Client: My starting design is a 92-residue minibinder: SDETDEEIDELLDDIKDFMKKKKVTFKSVRKSYRKIFKDEKNKEAIFVMDLYIIGVIQGDDDILKDVVDFIKKNKIKVNLKNILKTLKKEFQ

Its target is an ATP synthase F1 complex delta/epsilon subunit N-terminal domain-containing protein from unclassified Candidatus Saccharibacteria: MSPDQTMQVKVFAPFKVYYEGPAKSLSGVNDTGPFDILAGHKNFMSLLKPGELAVTTPDHREIKLPIKRGVMHVKADKITVFLDV

Backbone model:
Amino acid sequence: MSPDQTMQVKVFAPFKVYYEGPAKSLSGVNDTGPFDILAGHKNFMSLLKPGELAVTTPDHREIKLPIKRGVMHVKADKITVFLDV
Amino acid sequence: SDETDEEIDELLDDIKDFMKKKKVTFKSVRKSYRKIFKDEKNKEAIFVMDLYIIGVIQGDDDILKDVVDFIKKNKIKVNLKNILKTLKKEFQ
């Protein structure tokens, strides 16, 4: 039994997958500033601004990617992030 | 040109149907329409279309619907007529 719900996350670019798997959270920066996405988050599509994209895995590892631009889609605990690197 | 909401629906559906008919890959489609976007200032339109194309390839209707809604709500100028024309020319 997990005390925290998880999401399924894919973070990729045309020729590389940076992460694909379960996540407790994903954070980054958009036009409203810093944001965090957790399980149960409402439907959300956003353009990403320069900054750090961070994925926290269920085993408490943190995957940090410096990004310049990208796009993110969040629905039903699934996150798709496509990056320009 | 400014597309109406109805034109956006029609053009994105036409792009989707064309891609499914021609069994194209993400890379080949992206290479084709990125030629239209020579200016880094159009980066937002490029990424919005990249996500739409990903949705078509993955068969993810949730992504497709939410990209269409995002284009309309944010009035993103994605040059859909030229994208469709270019795809039809390159993948006859």
């Amino acid at each position: 039994m997990s005390p925290d719900q998880t999401m399924q996350v894919k973070v990729f670019a045309p020729f590389k997958v940076y992460y694909e798997g379960p996540a407790k959270s994903l954070s980054g920066v958009n036009d409203t500033g810093p944001f965090d996405i957790l399980a149960g988050h409402k439907n959300f599509m956003s353009l990403l601004k320069p900054g750090e994209l961070a994925v926290t895995t269920p085993d408490h590892r943190e995957i940090k990617l410096p990004i310049k631009r990208g796009v993110m889609h969040v629905k039903a605990d699934k996150i798709t992030v496509f990056l320009d690197v | 040109s400014d597309e109406t909401d109805e034109e956006i629906d029609e053009l994105l559906d036409d792009i989707k149907d064309f891609m499914k008919k021609k069994k194209v890959t993400f890379k080949s489609v992206r290479k084709s329409y990125r030629k239209i976007f020579k200016d880094e200032k159009n980066k937002e339109a490029i990424f919005v279309m990249d996500l739409y194309i990903i949705g078509v390839i993955q068969g993810d209707d949730d992504i497709l619907k939410d990209v269409v809604d995002f284009i309309k709500k944010n009035k993103i100028k994605v040059n859909l007529k030229n994208i469709l024309k270019t795809l039809k020319k390159e993948f006859q």

How does the binder sit on it?

Consultant: All structures and outcomes here are computed predictions, not measurements. Three binder helices lie against the target's strands and adjoining loops. Helix 2 meets target P14, F15 and F82. Helix 3 takes the middle, with binder F47, L51 and I54 covering a largely hydrophobic patch that includes target F12, M45, V71 and F82. Helix 4 rests on target M45, L47, H73 and T80, while binder D60 and D62 form salt bridges with target K78 and K75.

Client: What does I63->V do in helix 4?

Consultant: It is predicted to destabilize the complex. Binder I63 touches target H73 and T80, whereas valine, a carbon shorter, reaches only H73. Binder R30 also loses target F82. The extra reach probably matters, and the starting design remains the reference, meaning the best so far, on which each new design is built.

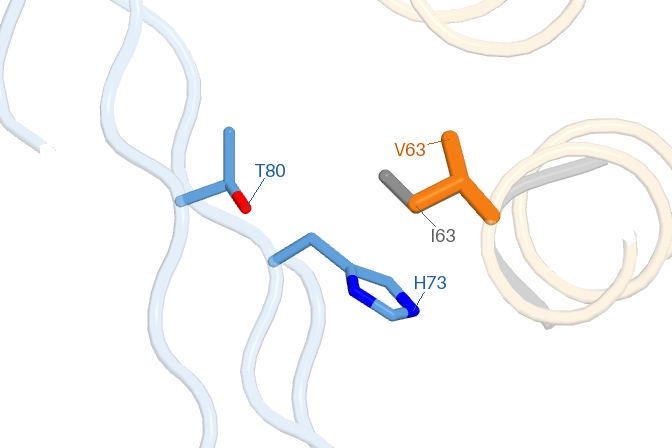
I63->V beside target H73 and T80, with the old side chain gray, the new one orange and target residues blue. Only one of the repeated predictions is pictured each time, with dashes for its possible hydrogen bonds; only those that persist from model to model count as bonds in the text.

Client: And D50->G, in helix 3?

Consultant: That is a better predicted binder and becomes the reference. The aspartate lies against target F82, which glycine only grazes. Binder F26 and R30 leave that ring and K27 leaves target F15, but binder R30, Y33 and L51 gain target F15, P14 and T80, respectively. Glycine usually costs a helix some stability, yet removing a charged group from beside an aromatic ring may let the binder settle more comfortably.

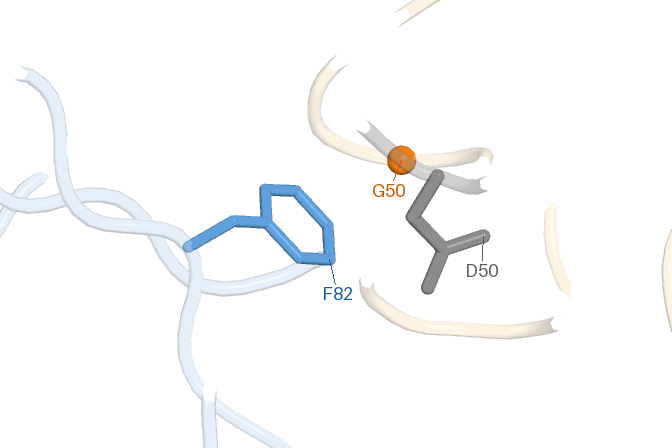
D50->G beside target F82.

Client: How about L51->W/D62->Q, in helices 3 and 4?

Consultant: The pair is predicted to destabilize the complex greatly and is dropped. In the reference, binder L51 nestles against target M45, V71 and T80, and D62 pairs with target K75. The new design has no reliably modelled placement, so its contacts are unknown. Crowding by tryptophan and loss of the negative charge are both plausible causes.

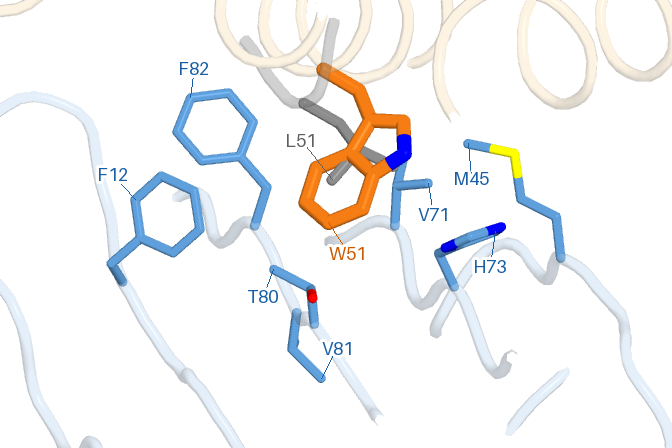
L51->W among target residues including M45, V71, T80 and F82.

Client: What comes of F26->L/R30->S in helix 2?

Consultant: Predicted binding is about the same, so the reference stands. Binder F26 touches target F12, while leucine just brushes V17. Serine keeps the arginine's contact with target F15 but gives up P14. The lost contacts seem to contribute little.

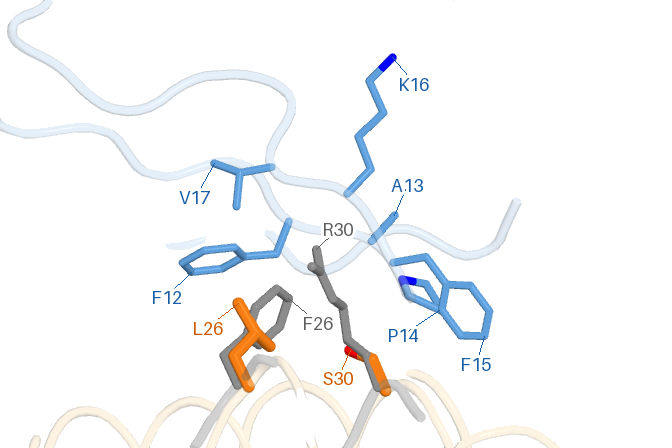
F26->L/R30->S along the target stretch from F12 to V17.

Client: And E44->M in helix 3?

Consultant: This makes a poorer predicted binder and is not kept. Glutamate and methionine both lie against target L47, so the contacts do not explain the difference.

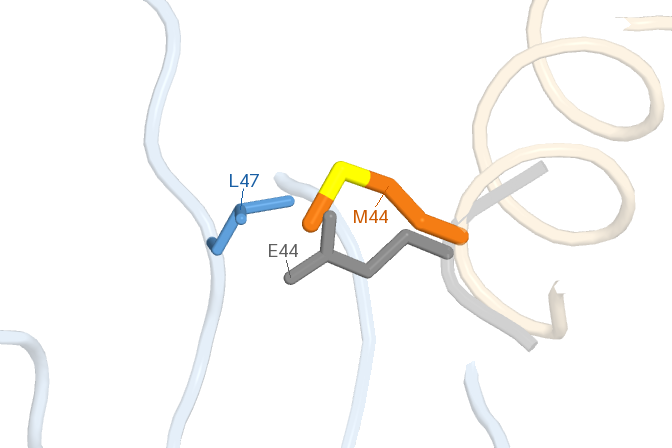
E44->M beside target L47.

Client: What about F47->T, a turn further along?

Consultant: It is predicted to stabilize the complex and is carried forward. Binder F47 spreads across target L47, R69, G70, V71, F82 and D84. Threonine keeps only G70, V71 and D84, while binder K43 gains packing against target R69, and binder L51 against target F82. A small polar side chain may suit this partly charged edge better than a large ring, despite touching less of it.

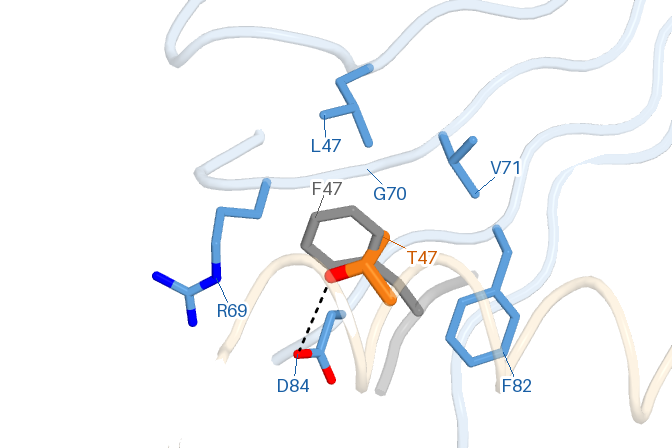
F47->T with target L47, R69, G70, V71, F82 and D84.

Client: How does V29->F/I46->R fare, in helices 2 and 3?

Consultant: The result is a better predicted binder, and both replacements join the reference. Binder V29 has no consistent target contact, but phenylalanine reaches target F82. Binder I46 hardly meets target D84, whereas arginine forms a salt bridge with it, though close to the positive target R69. Binder Y33 loses its contact with target F82. Aromatic packing, charge pairing or both could account for the gain, since neither replacement appears alone.

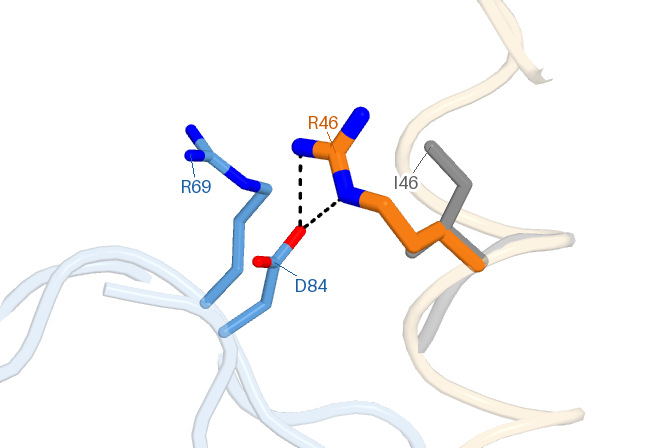
I46->R near target R69 and D84.

Client: What happens with K43->A/L51->H, both in helix 3?

Consultant: This is a far poorer predicted binder, and the reference holds. Alanine still touches target R69, without the lysine's like charge. Histidine keeps the leucine's partners, adds target M72, V81 and F82, and hydrogen bonds to the backbone of V71. Meanwhile binder Y33 and T47 lose hydrogen bonds to target D84, with T47 meeting F82 instead. Burying a polar ring or disturbing those bonds may be costly, though the alanine could share the blame.

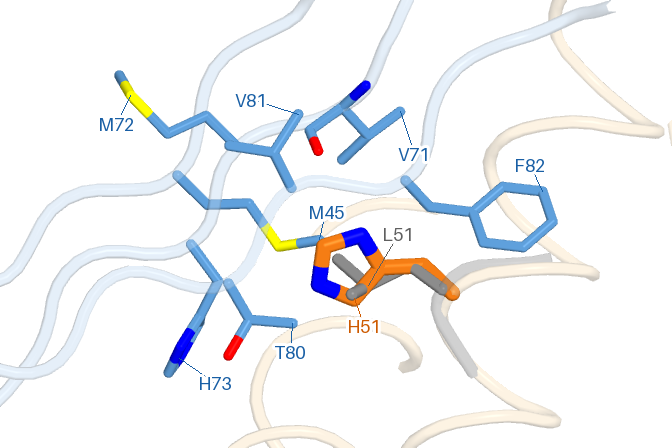
L51->H among target residues including M45, V71, M72 and F82.

Client: And D60->Y, in the loop before helix 4?

Consultant: The complex is predicted to be about as stable as before, so D60 stays. Tyrosine trades the salt bridge with target K78 for packing against target H73 and K78, and the two kinds of interaction may roughly balance.

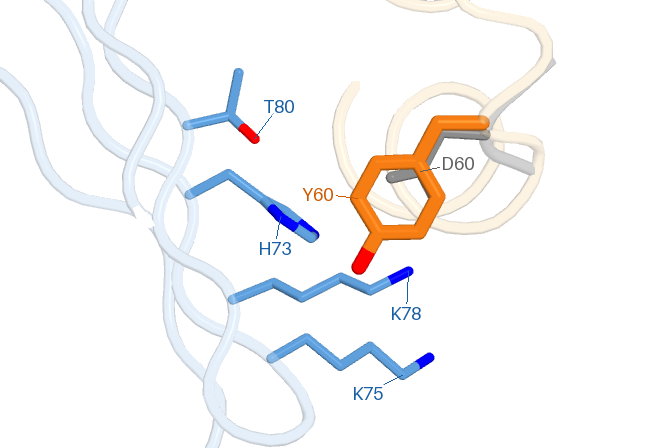
D60->Y with target H73, K75, K78 and T80.

Client: What of Y33->W/L51->Y, in helices 2 and 3?

Consultant: It is neither a better nor a poorer predicted binder, and is not adopted. Tryptophan stays on target P14 and adds F82, touching D84 without the tyrosine's hydrogen bond. Binder Y51 keeps target M45, V71 and T80, adds F82 and hydrogen bonds to H73. Other contacts shift, with binder F70 gaining target S46 and binder F29 losing target F82, for example. A large ring can apparently fit at position 51, at least alongside W33.

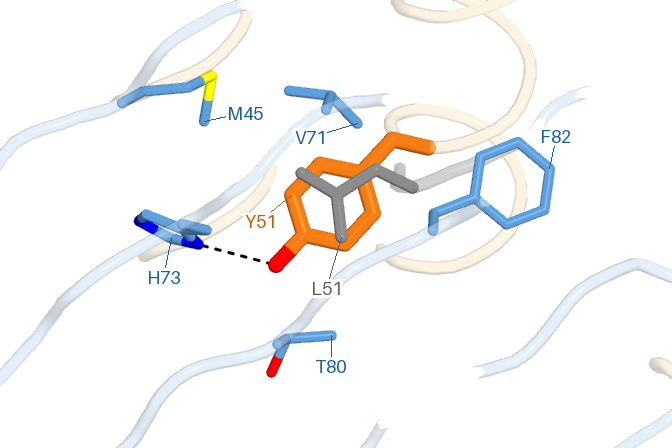
L51->Y with target M45, V71, H73, T80 and F82.

Client: And L51->T by itself?

Consultant: That is predicted to destabilize the complex severely, so leucine stays. Threonine holds target V71 but no longer reaches M45 or T80. Binder T47 also gains target F82 and loses its hydrogen bond to target D84. This single replacement suggests that position 51 needs enough length and nonpolar surface to span the patch.

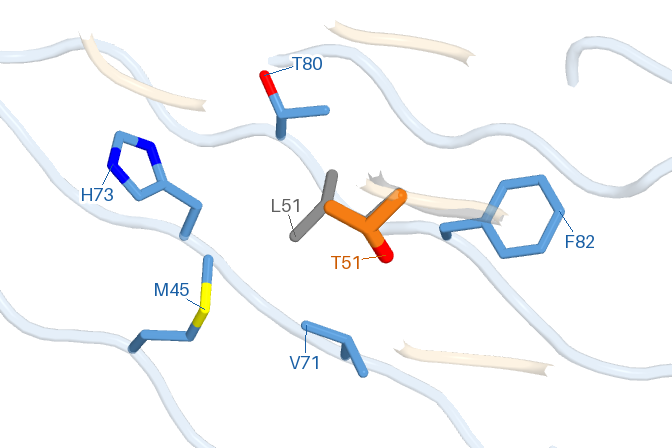
L51->T with target M45, V71, H73, T80 and F82.

Client: What does G50->V do next door?

Consultant: Valine gives a poorer predicted binder, and the reference keeps glycine. The new side chain presses on target F82, as does binder T47, while binder F29 loses that ring. Binder F26 and Q58 also lose target V17 and F12, respectively. With both aspartate and valine trailing glycine, the likely lesson is that F82 needs room here.

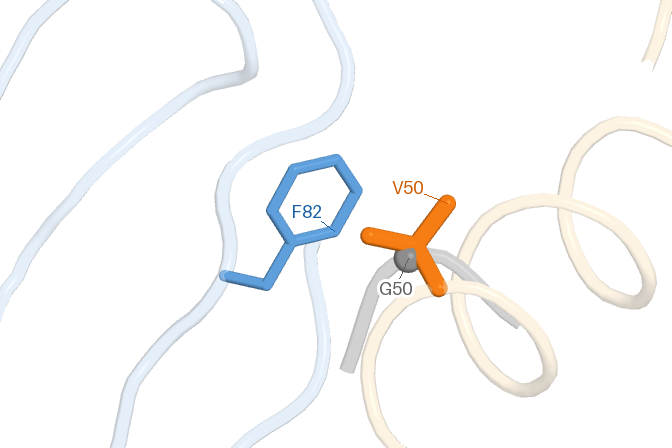
G50->V beside target F82.

Client: How does F26->L do alone?

Consultant: Predicted stability hardly moves, and the reference is unchanged. Binder F26 now lies against target F12, K16 and V17, while leucine keeps only F12. As the earlier pair suggests, the full ring seems dispensable.

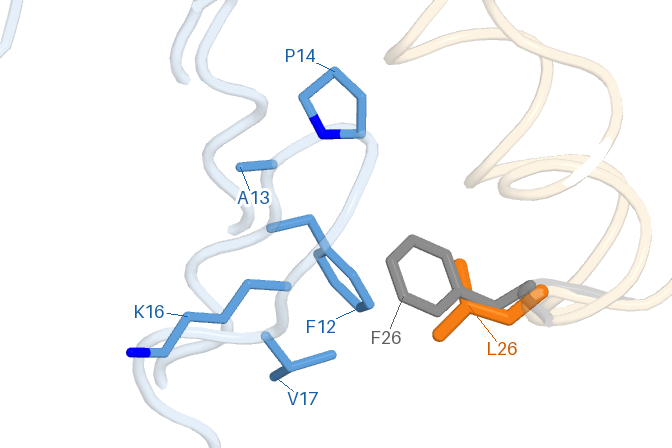
F26->L with target F12, A13, P14, K16 and V17.

Client: What about reversing a charge with E44->R?

Consultant: It is a comparable predicted binder and is not carried forward. Arginine rests on target L47 as glutamate does, although binder F29 loses target F82. The sign of the charge appears to matter little here.

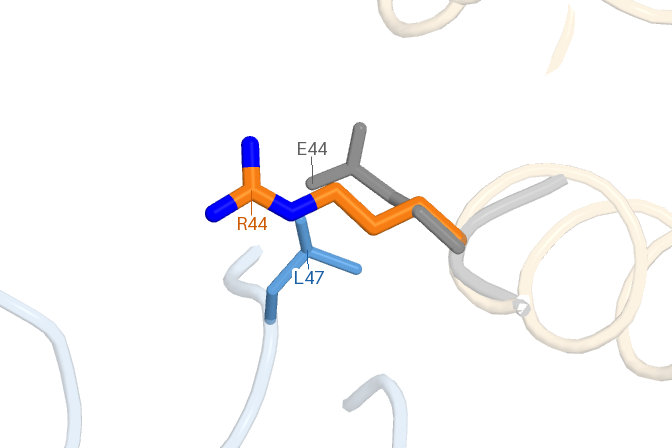
E44->R beside target L47.

Client: And E44->D?

Consultant: The prediction is again level with the reference, which keeps E44. Aspartate still touches target L47 and adds a salt bridge with target R69, while binder Q58 loses target F12. Three charged residues perform alike and methionine does worse, which may reflect a preference for polarity, though methionine is judged against an earlier reference.

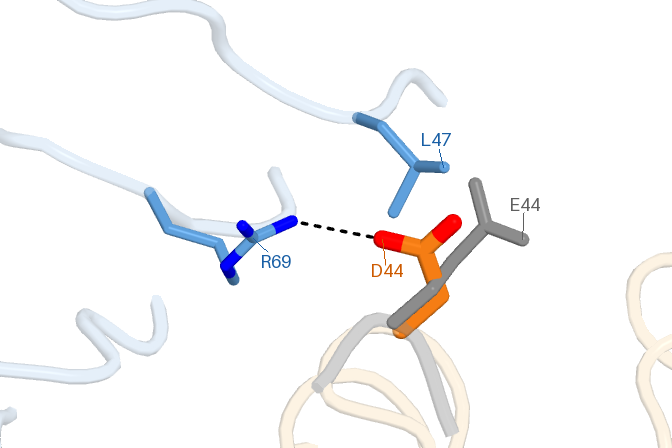
E44->D with target L47 and R69.

Client: What does I63->A do in helix 4?

Consultant: It is predicted to destabilize the complex, so isoleucine stays. Like valine, alanine keeps target H73 and loses T80. The salt bridge to target K75 passes from binder D62 to D66, and binder F29 loses target F82. Both shorter side chains point to the value of reaching T80.

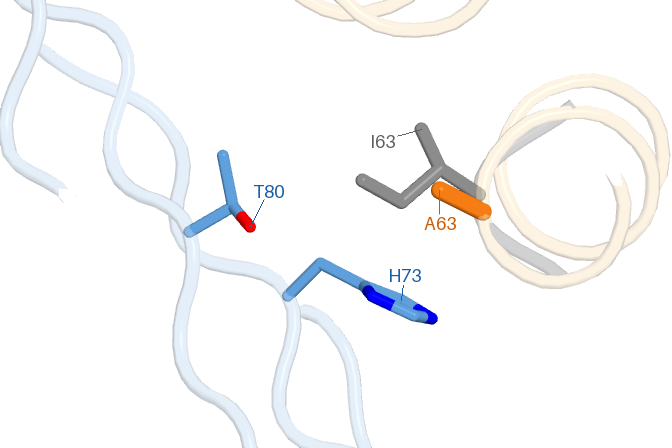
I63->A beside target H73 and T80.

Client: Which design is best overall?

Consultant: The one carrying V29->F/I46->R/F47->T/D50->G, a far better predicted binder than the start, with a confidently modelled interface. Its sequence is: SDETDEEIDELLDDIKDFMKKKKVTFKSFRKSYRKIFKDEKNKEARTVMGLYIIGVIQGDDDILKDVVDFIKKNKIKVNLKNILKTLKKEFQ

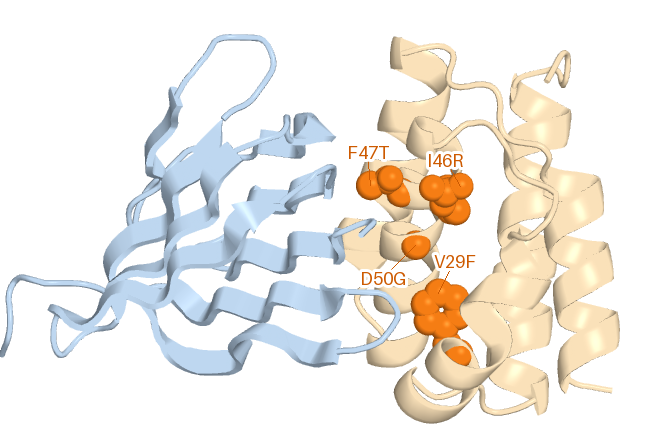
The whole final complex, with the target pale blue, the binder pale orange and side chains that differ from the start as orange spheres.

Client: So what does this target want from a binder?

Consultant: The predictions favor hydrophobic side chains long enough to span its strands, with binder L51 across target M45, V71 and T80, and binder I63 on target H73 and T80. Binder I54, V67 and F70 extend that surface, though no design varies them. Near target F82 and D84, the predictions favor small residues, namely glycine at binder position 50 and threonine at 47, whose hydrogen bond reaches D84 in the final model. Binder F29 and R46 are favored as a pair, offering F82 a ring and D84 a positive charge.

Binder positions 26, 30 and 60 look more forgiving, and 44 accepts either charge. The predictions argue against shortening 51 or 63, filling the space at 50, or placing methionine at 44. Tryptophan and histidine at 51 call for caution, though each is seen only with another replacement, as is the tolerated tyrosine. Throughout, the size and chemistry of a side chain appear to matter more than how much of the target it touches.